# Side-chain changes in a nanobody designed against a Bacillota nucleotide kinase

Target, a nucleotide kinase from Bacillota: MKNIYLIGGTMGVGKTTTCQILKNKLADCVFLDGDWCWDMNPFQVTPETKKMVMENICFLLNQFIHCSAYENIIFC

Starting nanobody, numbered sequentially along the chain: DVQLVESGGGLVQPGGSLRLSCAASESIAGILMLAWYRQGPGEQRELVAVIFEGDYTWYADSVKGRFTISRDNAKNMVYLLMSNLRPEDTAVYYCNRFFAEPWGQGTQVTVSS

Co-folded model of the target and the binder:
Amino acid sequence: MKNIYLIGGTMGVGKTTTCQILKNKLADCVFLDGDWCWDMNPFQVTPETKKMVMENICFLLNQFIHCSAYENIIFC
Amino acid sequence: DVQLVESGGGLVQPGGSLRLSCAASESIAGILMLAWYRQGPGEQRELVAVIFEGDYTWYADSVKGRFTISRDNAKNMVYLLMSNLRPEDTAVYYCNRFFAEPWGQGTQVTVSS
Repeated sequence: MKNIYLIGGTMGVGKTTTCQILKNKLADCVFLDGDWCWDMNPFQVTPETKKMVMENICFLLNQFIHCSAYENIIFC
Repeated sequence: DVQLVESGGGLVQPGGSLRLSCAASESIAGILMLAWYRQGPGEQRELVAVIFEGDYTWYADSVKGRFTISRDNAKNMVYLLMSNLRPEDTAVYYCNRFFAEPWGQGTQVTVSS
């Protein structure tokens, strides 16, 4: 059975650290960091880059959800 | 771009049920994540439920056990079945692709005695 954690809210400090702590406490857990999905040089927010990032997030989350090795999926 | 139009809202008593519908202008079969959001009076819009491929779902804690999201790819429909409604569920409800803009007009749900 899969447990999916979609963690919202913008906390510039501590959100990634909190999600890393949770990942290490949960069994068989994978974490997708929303900030990593935007880790690009240069950083650019355009209609095209927004579409790309949204599609990447959706694709990765579905891959994790369907992978039998991990029961806990965190996105923040 | 696919257009998503919400319907099925109304006035309902506490403890009641409603089913919201979201009609897509094009096929949704290739859309990996679809979601319902809501925005109460004076509140920020919040994520309520998400449906992923393969019948996997996610629900906000405030609605777990009461709301059910579903999709019918053949009819290009997304649904939100709401049960045991409470006054705090009063909001405009929106259907959209996960993380997408723009937002439709939404459908008003009012839970009042």

All structures and binding outcomes described here come from computation, and none has been measured.

## I31T, M33V and F99Y

Together, I31T, M33V and F99Y are predicted to improve binding, and this mutant becomes the parent sequence. In CDR3, Phe99 lies against target Met54 and Ile57. Tyr99 keeps both, adds target Val53 and Phe75, and hydrogen-bonds to target Trp38, as its hydroxyl allows. In CDR1, Thr31 gains a backbone hydrogen bond to target Asn62, while the shorter Val33 keeps target Cys58 but loses Leu61. Binder Asp1 also gains a salt bridge to target Lys51. No single change can be credited.

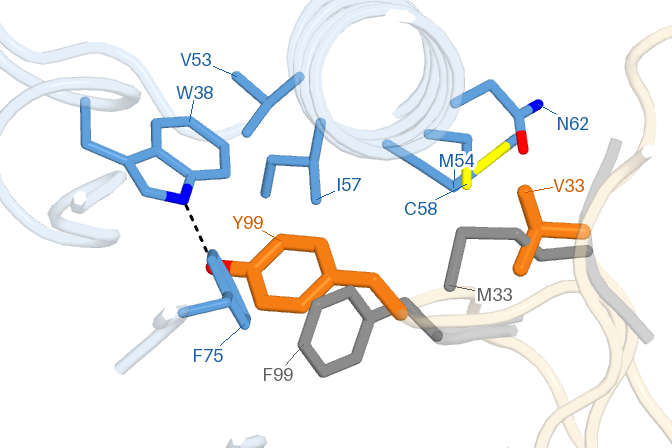
F99Y and M33V near target Trp38, Met54 and Cys58, with old side chains gray, new ones orange and target residues blue. These views use one predicted model apiece and draw its polar contacts as dashes; a bond that most other predictions lack is treated as absent in the text.

## Y99R and A100Q

Y99R with A100Q is predicted to impair binding severely, leaving no reliable docked structure. Binder Ala100 only grazes target Met54, but Tyr99 occupies a largely hydrophobic patch, which probably suits a charged arginine poorly.

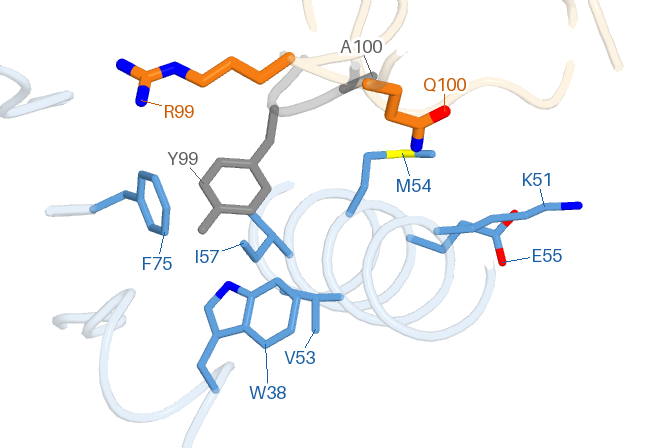
Y99R and A100Q laid onto the parent's pose, near target Trp38 and Met54.

## E53R, T57Q and Y99F

The mutant carrying E53R, T57Q and Y99F scores below the parent sequence. In CDR2, Arg53 adds hydrogen bonds to target Asn62 and His66, and position 57 still only brushes target Ile4. Phe99, lacking the hydroxyl, loses the bond to target Trp38 and the contact with Val53, which may outweigh those gains.

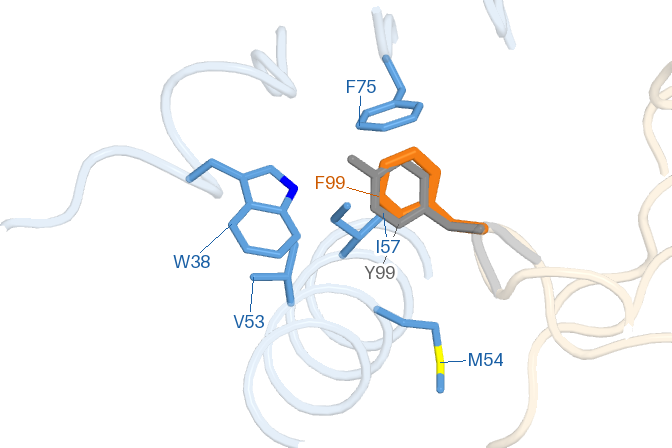
Y99F beside target Trp38, Val53 and Met54.

## A29S and G30S

A29S and G30S are predicted to boost binding, and both join the parent sequence. Neither CDR1 position touches the target consistently, before or after, so contacts do not explain the gain. Serine might favor a useful loop shape.

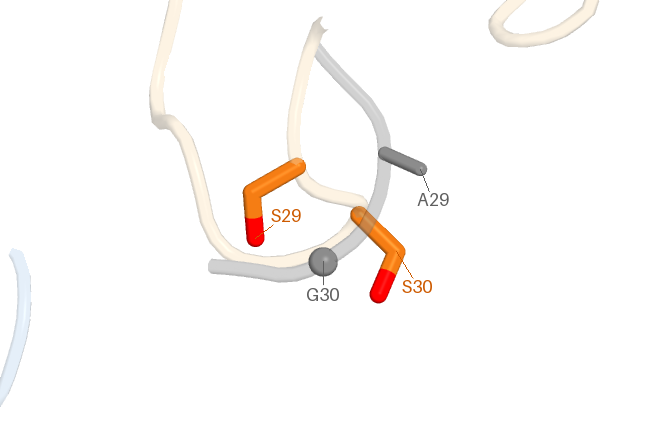
A29S and G30S, with no target residue close enough to draw.

## E53S, G54S and Y99E

With E53S, G54S and Y99E, predicted binding is far weaker, and the nanobody cannot be placed with confidence. The two CDR2 changes alter residues beside target His66. Glu99 would put a carboxylate among nonpolar target side chains, a plausible but unisolated cause.

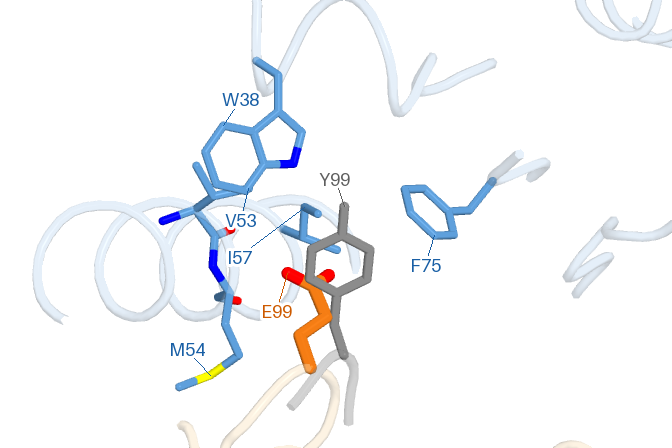
Y99E on the parent's pose, among target Trp38, Ile57 and Phe75.

## F52L and F98I

F52L plus F98I is predicted to be very harmful, and no dependable pose emerges. In the parent sequence, Phe52 covers target Ile4, Leu61 and Ile65, while Phe98 covers target Leu6, Cys58, Leu61 and Phe75. Both replacements remain hydrophobic, suggesting that ring size or shape matters in at least one position.

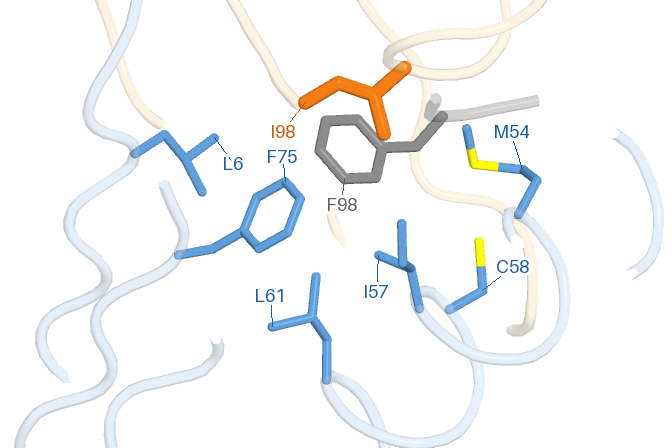
F98I near target Leu6, Cys58, Leu61 and Phe75.

## V33M and E53L

Combining V33M and E53L is predicted to diminish binding greatly. Met33 regains target Leu61, but Leu53 loses glutamate's packing against target Asn62 and His66, and its backbone bond to His66. Binder Asp1, Thr31 and Arg97 also lose contacts while Leu32 and Trp58 gain some, hinting that the nanobody shifts.

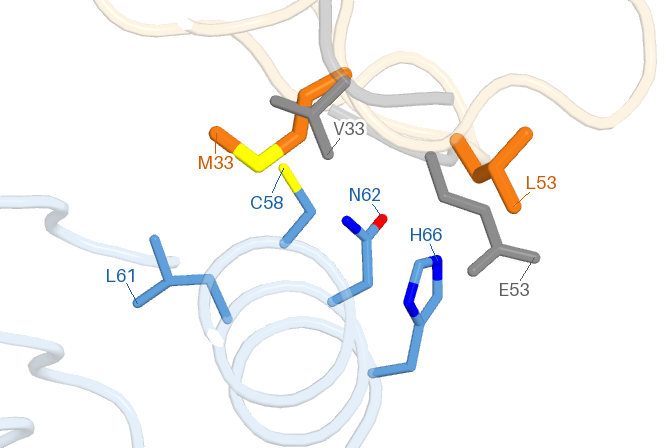
V33M and E53L beside target Cys58, Leu61, Asn62 and His66.

## G54Q and A100M

The G54Q and A100M mutant scores far below the parent sequence. Both positions go from marginal to real contact: Gln54 hydrogen-bonds to target His66, and Met100 rests on target Met54. However, binder Glu53 trades its backbone bond to His66 for a side-chain bond, binder Tyr56 leaves His66, and binder Trp58 leaves target Ile4. The added bulk may displace more valuable interactions.

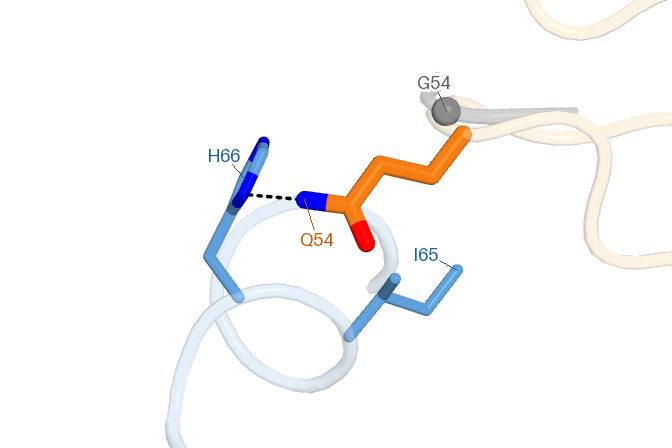
G54Q next to target Ile65 and His66.

## G54L and A100Y

G54L and A100Y are predicted to impair binding greatly. Leu54 reaches target Ile65 and His66, and Tyr100 meets target Met54, yet binder Glu53, Tyr56 and Trp58 suffer the same losses as in the preceding mutant. Recurrence with different chemistry points to size, though positions 54 and 100 cannot be separated.

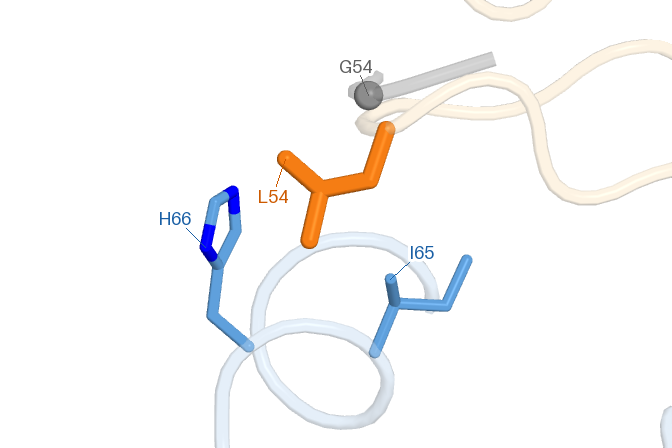
G54L next to target Ile65 and His66.

## F52L, R97G and Y99A

After F52L, R97G and Y99A, predicted binding is much weaker, with no convincing placement on the target. Gly97 removes a side chain that lay against target Met54, Ala99 removes tyrosine's ring and hydroxyl, and Leu52 shrinks another aromatic contact. Together they probably surrender too much packing surface.

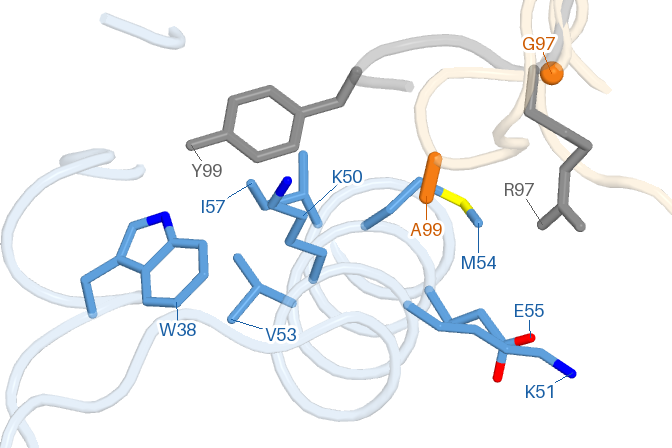
R97G and Y99A on the parent's pose, near target Trp38, Met54 and Ile57.

## S30G, L32D and E53S

S30G, L32D and E53S are jointly predicted to be harmful. Ser53 preserves the backbone bonds to target Asn62 and His66 but no longer lies against His66, perhaps because it is too short. Binder positions 30 and 32 make no lasting contact either way, so any contribution from them is unexplained.

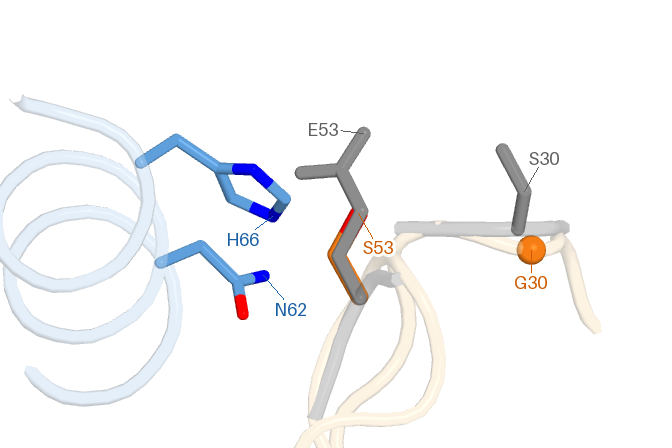
S30G and E53S, with target Asn62 and His66.

## T31P, R97F and A100V

The combination of T31P, R97F and A100V scores far below the parent sequence. Pro31 retains the backbone bond to target Asn62. Phe97 largely withdraws from target Met54 as Val100 settles against it, and the salt bridge from binder Asp1 to target Lys51 disappears. These losses, or proline's rigidity, could contribute.

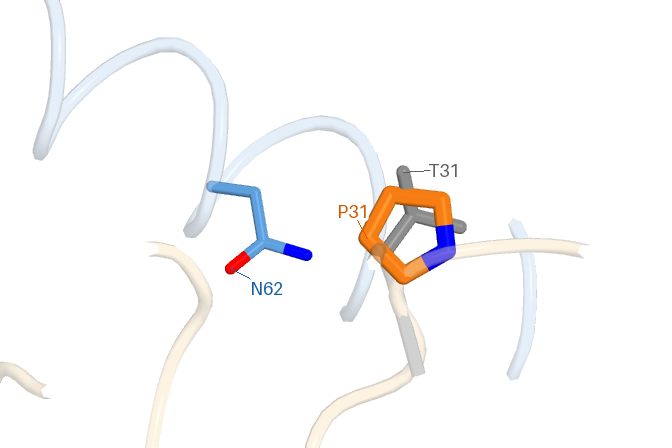
T31P beside target Asn62.

## S29A, V33M and Y99F

Restoring starting residues through S29A, V33M and Y99F is predicted to diminish binding sharply. Ala29 has no stable contact, Phe99 loses target Trp38 and Val53, and Met33 reaches target Leu61. As in the earlier V33M mutant, binder Thr31 loses target Asn62 and binder Arg97 loses target Met54, suggesting that methionine's length disturbs the fit.

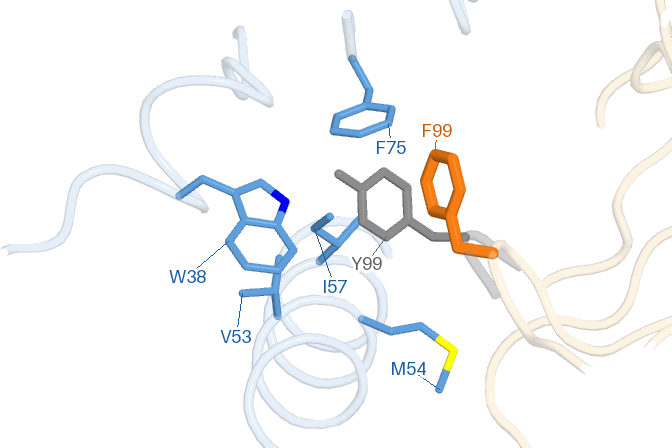
Y99F among target Trp38, Val53 and Phe75.

## F52Y and E53L

F52Y paired with E53L is predicted to be highly harmful, and the bound arrangement becomes uncertain. Tyr52 would bring a hydroxyl toward nonpolar target Ile4, Leu61 and Ile65, where it may lack a partner. However, both mutants containing Leu53 fare very poorly, so tyrosine need not be responsible.

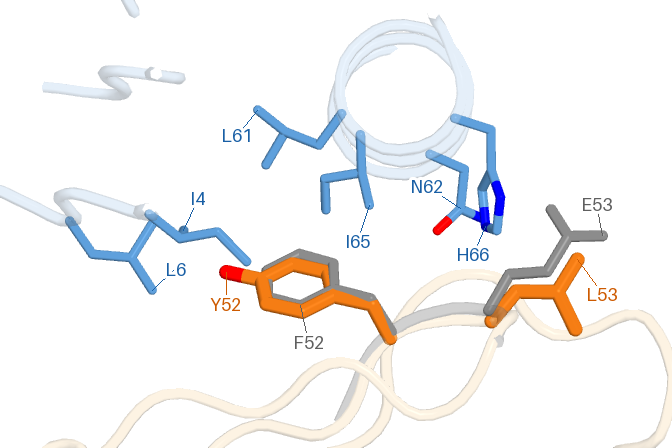
F52Y and E53L on the parent's pose, near target Ile4, Leu61, Ile65 and His66.

## E53S and Y99F

Predicted binding is weaker with E53S and Y99F. Ser53 keeps its backbone bonds but gives up packing against target His66, and Phe99 loses target Trp38 and Val53. The nanobody still docks, as in every Phe99 mutant, consistent with the ring supplying the basic fit.

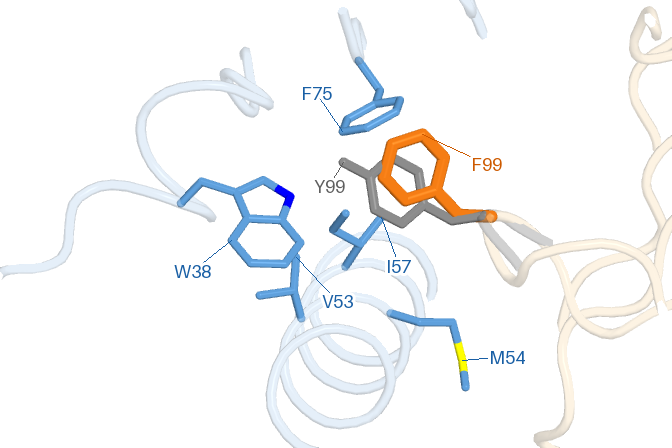
Y99F near target Trp38, Val53 and Ile57.

## G54H, W58L and Y99N

G54H, W58L and Y99N are predicted to impair binding severely, yielding no trustworthy pose. His54 adds bulk near target His66, Leu58 replaces a broad ring covering target Ile4 and Leu6, and the small, polar Asn99 is unlikely to fill tyrosine's place. Any of these could contribute.

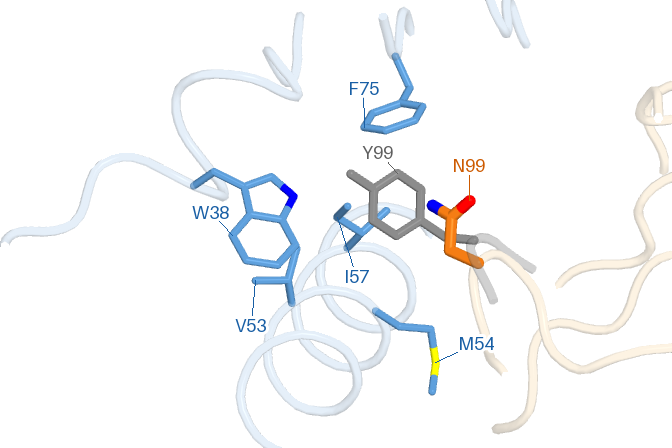
Y99N on the parent's pose, among target Trp38, Met54 and Phe75.

## The resulting design and the target's preferences

The best design carries A29S, G30S, I31T, M33V and F99Y, and its predicted binding is far stronger than the starting nanobody's.

Final sequence: DVQLVESGGGLVQPGGSLRLSCAASESISSTLVLAWYRQGPGEQRELVAVIFEGDYTWYADSVKGRFTISRDNAKNMVYLLMSNLRPEDTAVYYCNRFYAEPWGQGTQVTVSS

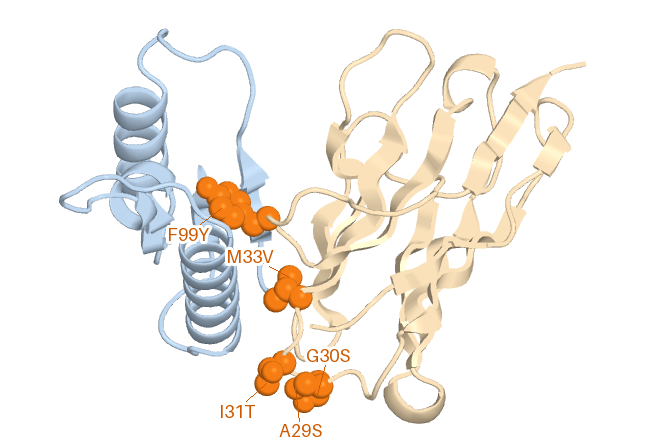
The final complex, with the target pale blue, the nanobody pale orange and the changed side chains as orange spheres.

The predictions favor aromatic binder residues over the target's hydrophobic surface: Phe52 and Trp58 around target Ile4, Phe98 on target Leu6 and Leu61, and Tyr56, never itself varied, on target Ile65. Binder position 99 does best as tyrosine, which combines packing with a hydrogen bond to target Trp38.

Around this core, they favor a compact Val33, backbone bonds from Thr31 and Glu53 to target Asn62, Glu53 against target His66, and Arg97 against target Met54. The binder's serines at 29 and 30 help as a pair, without steady contact.

They disfavor nonaromatic residues at binder position 99, smaller replacements for the other tested rings, methionine at 33, leucine at 53, and bulk at 54 and 100, even when it adds contacts. Because every mutant combines changes, each single-position preference remains an inference.